# Mutating a nanobody against Proton pump-interactor 1-like

Our target is Proton pump-interactor 1-like, from fabids: MKALRDDNRQFKSIIDEKIKEIEPLNQALGKLRNANNVGRNGGLCSSEEELNAVIQSLQYHIQHESIPLSEEKQILREIKQLEGTREKVIANAAMRTKLQDSMVQKEALQDQVKVRNVKLNPILFY

Our starting nanobody, numbered sequentially rather than by an antibody scheme: QVQLVQSGGGLVQAGGSLRLSCAASVRITSFRYIGWYRQAPGKQRELVADISSGGRPFYADSGKGRFTISRDNAKNTVYLQMNRLKPEDTAVYYCHALRRSGGWSAAWGQGTQVTVSS

Structure prediction before any mutation:
């Protein structure tokens, strides 16, 4: 029983570290959602792959379609705006992945603590 | 979220015809562009044809003169009529829509196989 209690203390310490990782990620992602609240994605593509697909579609039309100069200038400006979001798109995707990994690890450790508490205090769970 | 539901496709002999359909969950006039891309095995996805919000069609060279894109705004549906099909038209065809609402977003259909046998 002493070895299980020592393991639980170590797991709870690791869980506290994961919680400290999760809080700033949630704050940062929350601020980004508020800044982009016009659409459900907030005007920011969900991944670099989607960003590239949108930019390629717009570039393709400029290169192969006869469009008015004013419309071409607008699309070129919008492509430049999209390129300006690339670092933010990549950072948001990385933050979502790190948040998900930390939450999975936290939940796995919490489950281990629950299993060991049942073994340590079986009367408490009747 | 925008959903694009495709229908049509299948196996045809060379010289045959197929009509692809794509039904949208929102008004198709809200899309800056809606139409089709295709991807053959081992190749990159390429534009085939699309139609602008104002109704202006565009055709890539691969299907120009053989393919016709049209829309039915009342049914929220876009059609690709493919005539005189060739074996090189064999690919997975994807409905694609590009929308501007605060920012750019793309939607894709599930894909449909078109196979043209010699």
């Amino acid at each position: 029983m002493k070895a299980l209690r020592d393991d639980n203390r170590q797991f709870k310490s690791i869980i506290d570290e994961k919680i400290k990782e999760i809080e700033p990620l949630n704050q940062a992602l929350g601020k980004l959602r508020n800044a982009n609240n016009v659409g459900r994605n907030g005007g920011l593509c969900s991944s670099e792959e989607e960003l590239n697909a949108v930019i390629q579609s717009l570039q393709y039309h400029i290169q192969h379609e006869s469009i008015p100069l004013s419309e071409e200038k607008q699309i070129l400006r919008e492509i430049k705006q999209l390129e300006g979001t690339r670092e933010k798109v990549i950072a948001n995707a990385a933050m979502r992945t790190k948040l998900q990994d930390s939450m999975v690890q936290k939940e796995a450790l919490q489950d281990q603590v629950k299993v060991r508490n049942v073994k340590l205090n079986p009367i408490l769970f009747y | 979220q925008v959903q694009l539901v495709q229908s049509g496709g299948g196996l045809v002999q060379a010289g045959g015809s197929l009509r692809l359909s794509c039904a949208a969950s929102v008004r198709i006039t809200s899309f800056r562009y809606i139409g089709w891309y295709r991807q053959a095995p081992g190749k990159q996805r390429e534009l085939v044809a699309d139609i602008s919000s104002g109704g202006r069609p565009f055709y890539a060279d691969s299907g120009k003169g053989r393919f016709t894109i049209s829309r039915d705004n009342a049914k929220n549906t876009v059609y690709l009529q493919m005539n005189r099909l060739k074996p090189e038209d064999t690919a997975v065809y994807y409905c694609h829509a590009l929308r501007r609402s605060g920012g750019w977003s793309a939607a894709w259909g599930q894909g449909t196989q078109v196979t043209v046998s010699s």

Every structure and outcome you will meet here is predicted, and none is measured.

## Trial 1: G102N

We begin with G102N in CDR3, which comes out level with the start in the prediction. Our glycine only grazes target Gly43, whereas asparagine rests against target Gly42 and makes a backbone hydrogen bond with Gly43. These contacts apparently add little, so we keep the starting design.

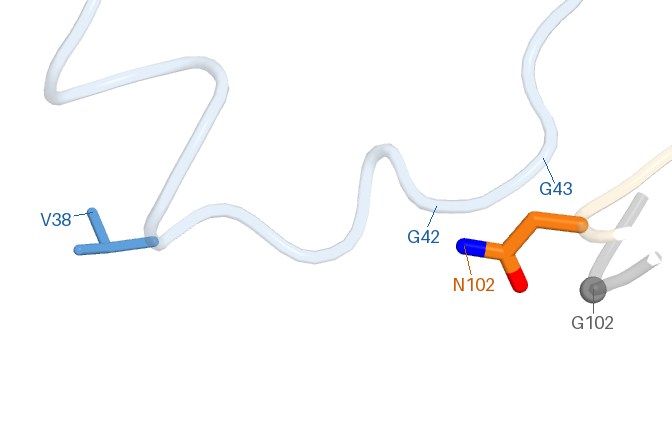
G102N beside target Val38, Gly42 and Gly43, with the old side chain gray, the new one orange and target residues blue. Here and below, any dashes link polar atoms that lie close in one sampled model; the text follows the consensus of the predictions, so the two can differ.

## Trial 2: G102N, S105R and A106M

Now G102N returns with S105R and A106M, and the prediction puts the trio ahead. Our Asn102 hydrogen-bonds to the backbone of target Asn36, while our Arg105 merely brushes target Glu50. Our Met106 keeps alanine's backbone hydrogen bond to that glutamate and also reaches target Ala53 and Val54. Covering this nonpolar patch plausibly helps, though we cannot credit one mutation. All three enter the running best.

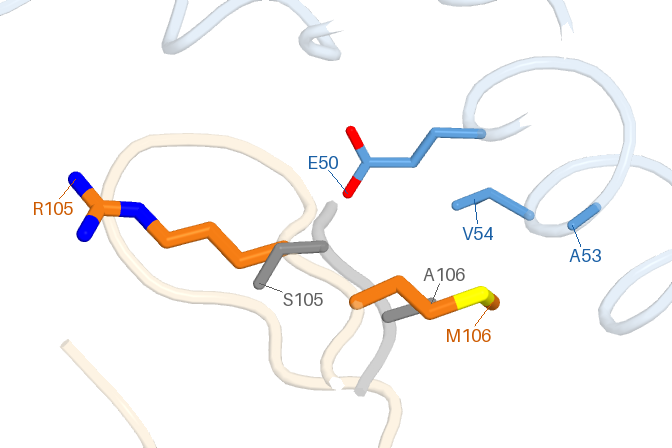
A106M and S105R with target Glu50, Ala53 and Val54.

## Trial 3: R32K, Y33Q and N102V

R32K, Y33Q and N102V together finish about even with the running best. In CDR1, lysine preserves the salt bridge to target Glu71, and glutamine still lies against target His61. Valine trades the hydrogen bond to target Asn36 for packing on Gly43. Elsewhere, our Arg105 gains a salt bridge while our Phe58 loses touch with target Glu65. Gains and losses may cancel, and we carry nothing forward.

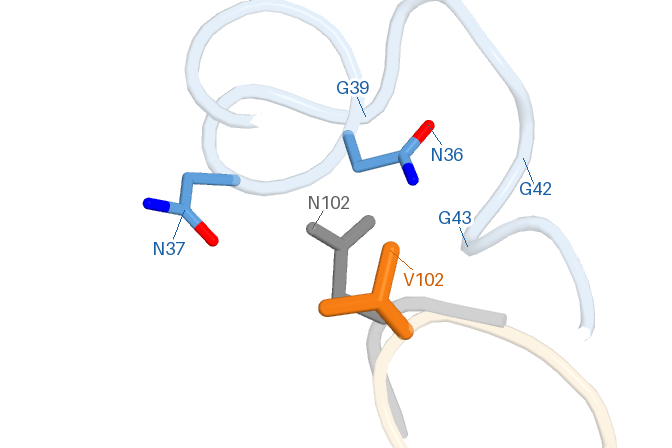
N102V among target Asn36, Asn37, Gly39, Gly42 and Gly43.

## Trial 4: D50E

Next is D50E in CDR2, which comes out far behind in the prediction. Our Asp50 sits against target His61 and hydrogen-bonds to it, but with glutamate the nanobody cannot be placed reliably. The charge is unchanged, so I suspect the extra length fits poorly.

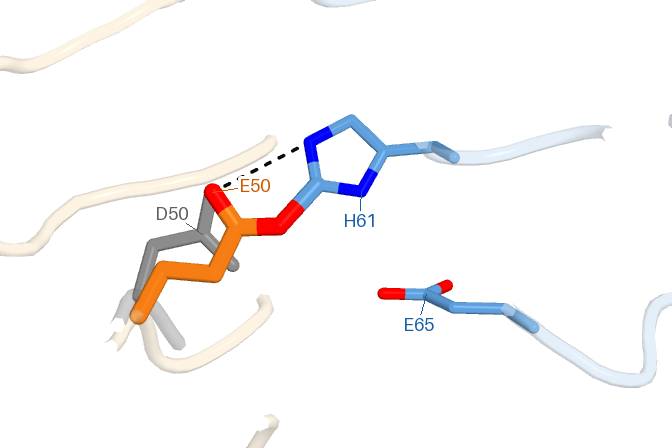
D50E beside target His61 and Glu65.

## Trial 5: R32D, Y33H and D50N

With R32D, Y33H and D50N, the design falls far behind. There is no dependable pose, so we reason from the old contacts. Aspartate would put a negative charge where our Arg32 pairs with target Glu71, and the other mutations both alter partners of target His61. Any of them could be responsible.

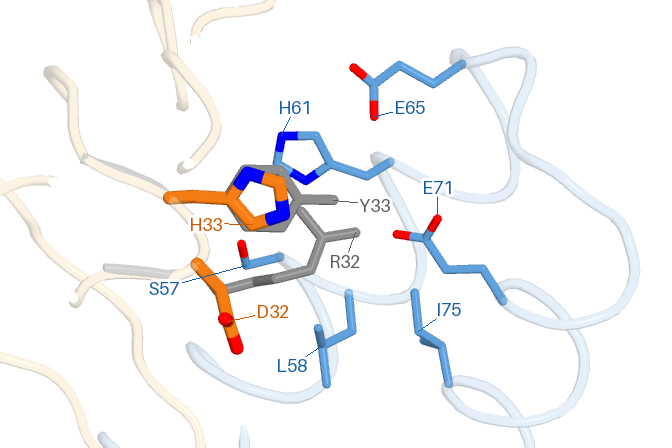
Y33H and R32D overlaid on the earlier pose, near target His61, Glu65 and Glu71.

## Trial 6: R56F, F58W and R105I

The prediction leaves R56F, F58W and R105I far behind, without a convincing complex. Phenylalanine cannot reproduce our Arg56's salt bridge to target Glu65. Tryptophan may also be too bulky where our Phe58 nestles against target Tyr60, His61, His64 and Glu65. Our Arg105 has little contact to lose here.

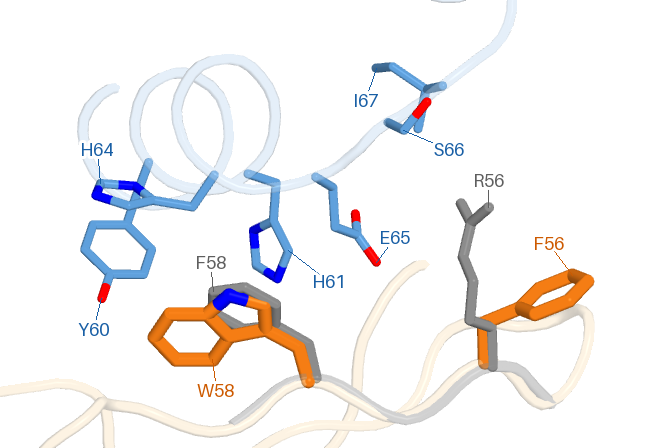
F58W and R56F overlaid on the earlier pose, near target Tyr60, His61, His64 and Glu65.

## Trial 7: I34M, S52N and R100Q

Take I34M, S52N and R100Q: this set comes out ahead in the prediction. Our positions 34 and 52 make no lasting target contact before or after. Our Gln100 replaces arginine's packing and salt bridge at target Glu78 with a hydrogen bond, and our Arg105 now forms a salt bridge with target Glu50. That exchange does not clearly explain the gain, but all three mutations join the running best.

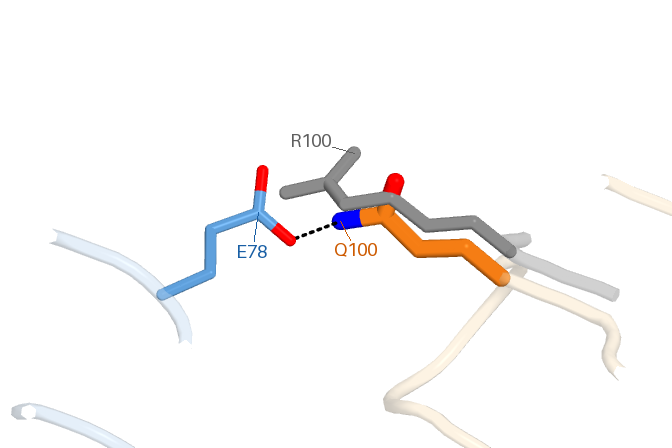
R100Q with target Glu78.

## Trial 8: Y33D

On its own, Y33D lands behind the running best. Aspartate still touches target His61, as tyrosine does, but it brings a negative charge close to target Glu65. Repulsion is the likely cost, and we keep tyrosine.

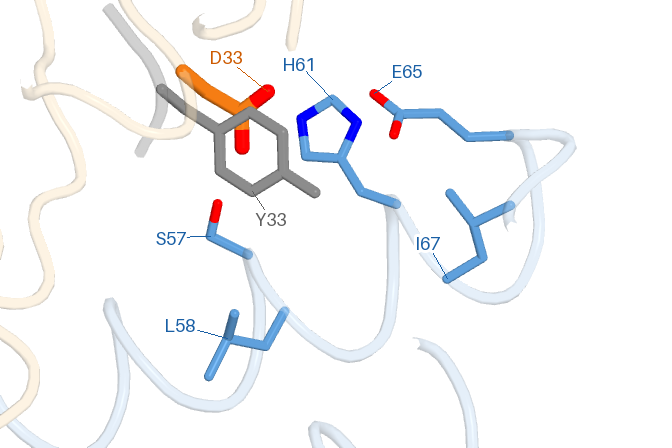
Y33D near target Ser57, Leu58, His61 and Glu65.

## Trial 9: R32Y

One position over, R32Y moves ahead in the prediction. Our arginine offers a salt bridge to target Glu71. Tyrosine hydrogen-bonds to the same glutamate and lays its ring against target Leu58 and Ile75. Serving both the polar and nonpolar parts of this site seems to outweigh losing the salt bridge and our Gln100's hydrogen bond to target Glu78. This becomes the running best.

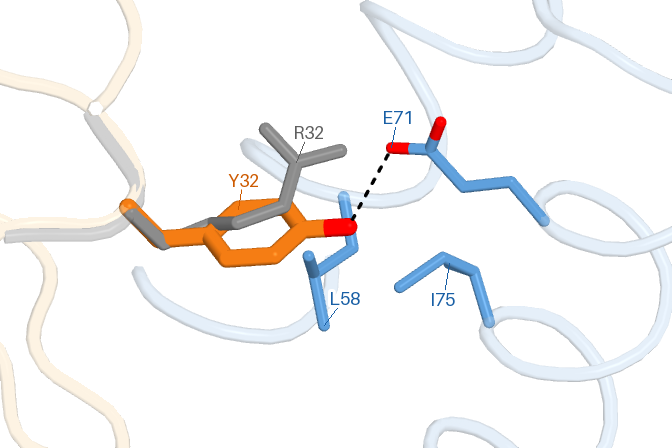
R32Y with target Leu58, Glu71 and Ile75.

## Trial 10: Y33W, R56Q and G103P

Combining Y33W, R56Q and G103P puts us far behind. Tryptophan adds contact with target Leu58, and proline settles against the target loop from Gly43 to Cys45. But glutamine gives up the salt bridge to target Glu65, our Tyr32 leaves target Leu58, and our Trp104 leaves target Leu82. The new packing seems a poor trade for those contacts.

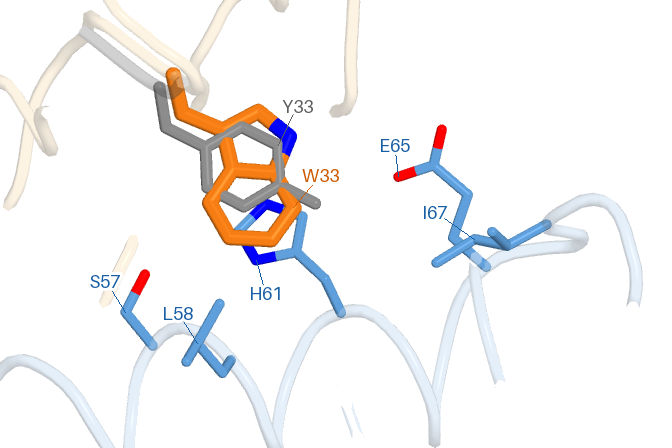
Y33W near target Ser57, Leu58, His61 and Glu65.

## Trial 11: Y32R, N102G and M106K

Here two reversions, Y32R and N102G, accompany M106K, and the result trails far behind. Arginine pairs with target Glu78 but forfeits tyrosine's packing, and glycine drops the hydrogen bonds to target Asn36 and Gly43. Lysine gains a hydrogen bond to target Ser57 while losing Val54. Trial 9 suggests that removing tyrosine accounts for some of the damage.

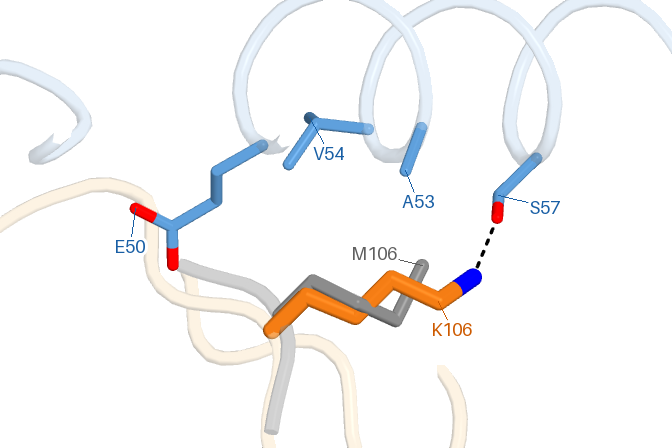
M106K with target Glu50, Ala53, Val54 and Ser57.

## Trial 12: L98I, G103E and R105E

In CDR3, L98I, G103E and R105E come out far behind in the prediction, with no trustworthy placement. Reversing our Arg105's charge probably turns attraction to target Glu50 into repulsion. Isoleucine may also disturb our Leu98's fit against target Val54 and Leu58, and glutamate at 103 may crowd the target loop.

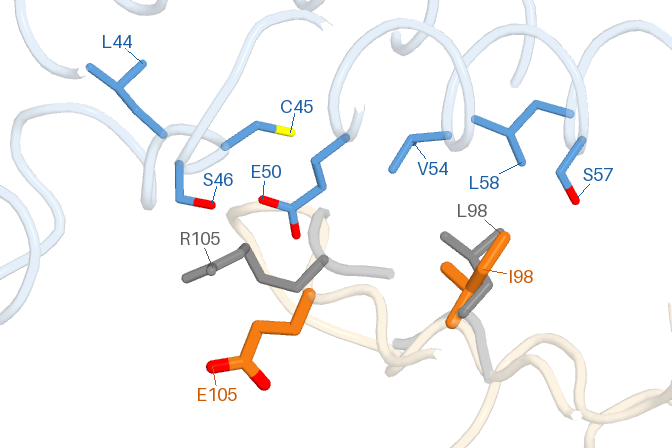
L98I and R105E overlaid on the earlier pose, near target Glu50, Val54 and Leu58.

## Trial 13: Y33F, F58Y and N102H

Y33F, F58Y and N102H drop the design far behind, and its pose is uncertain. Around target His61, one of our rings loses a hydroxyl and another gains one. Histidine, meanwhile, may not reproduce our Asn102's hydrogen bonds to the target backbone. The old contacts do not explain why such modest changes cost so much.

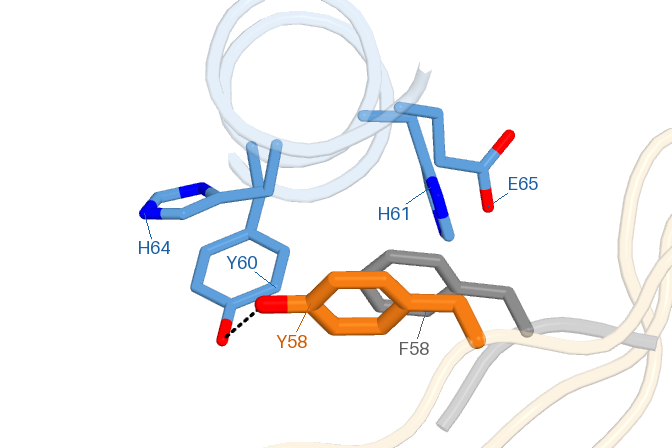
F58Y with target Tyr60, His61, His64 and Glu65.

## Trial 14: Y32F, F58L and R105T

With Y32F, F58L and R105T, we finish far behind in the prediction. The nanobody shifts, so our Phe32 meets target Gln10 and Phe11, and our Leu58 meets target Arg116 and Lys119. The salt bridges to target Glu50 and Glu65 disappear. Removing a hydroxyl, a ring and a charge together may leave too little to hold the original site.

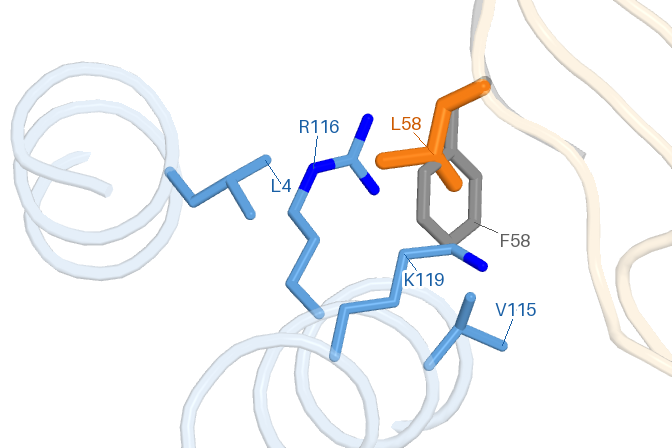
F58L near target Leu4, Val115, Arg116 and Lys119, with the old binder overlaid on the new pose.

## Trial 15: Y32S, L98V and W104P

Y32S, L98V and W104P come out far behind, yielding no reliable complex. Each shrinks a side chain that touches target Leu58. Proline also removes our Trp104's means of hydrogen-bonding to target Glu78 and may reshape CDR3. Lost nonpolar coverage is a reasonable explanation, and the running best stands.

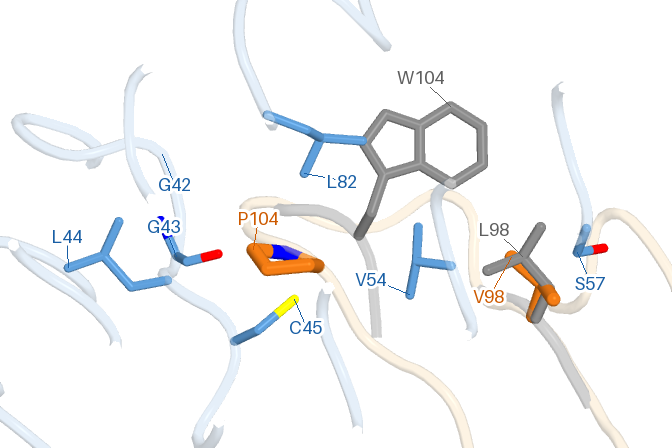
W104P and L98V overlaid on the earlier pose, near target Leu44, Val54, Ser57 and Leu82.

## The design with R32Y, I34M, S52N, R100Q, G102N, S105R and A106M

Our overall best comes from trial 9 and is far ahead of the start in the prediction, with moderate confidence in its interface.

Its sequence is: QVQLVQSGGGLVQAGGSLRLSCAASVRITSFYYMGWYRQAPGKQRELVADINSGGRPFYADSGKGRFTISRDNAKNTVYLQMNRLKPEDTAVYYCHALRQSNGWRMAWGQGTQVTVSS

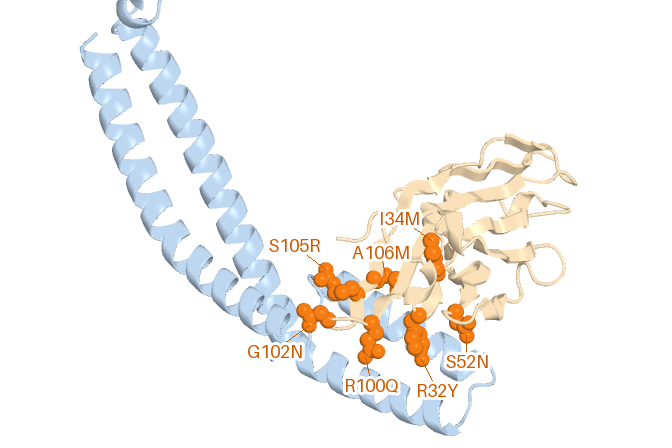
The whole complex, with the target pale blue, the binder pale orange and side chains that differ from the start as orange spheres.

So what does this target want? The predictions favor nonpolar cover along its helices: our Leu98 and Trp104 over target Val54 and Leu58, and our Met106 over target Ala53 and Val54. At our position 32 they prefer tyrosine to arginine, probably because it both packs and hydrogen-bonds.

Around target Tyr60 and His61, the favored design keeps our Leu47, Phe58 and short Asp50, with an uncharged residue at 33. Our Arg56 and Arg105 supply positive charges for target Glu65 and Glu50, and our Asn102 hydrogen-bonds to the target backbone.

Single mutations argue against an acid at our position 33 and a longer one at 50. More tentatively, since those mutations come in groups, the predictions also disfavor removing the salt bridges at our positions 56 and 105, replacing Phe58, or shrinking the side chains that cover the helices.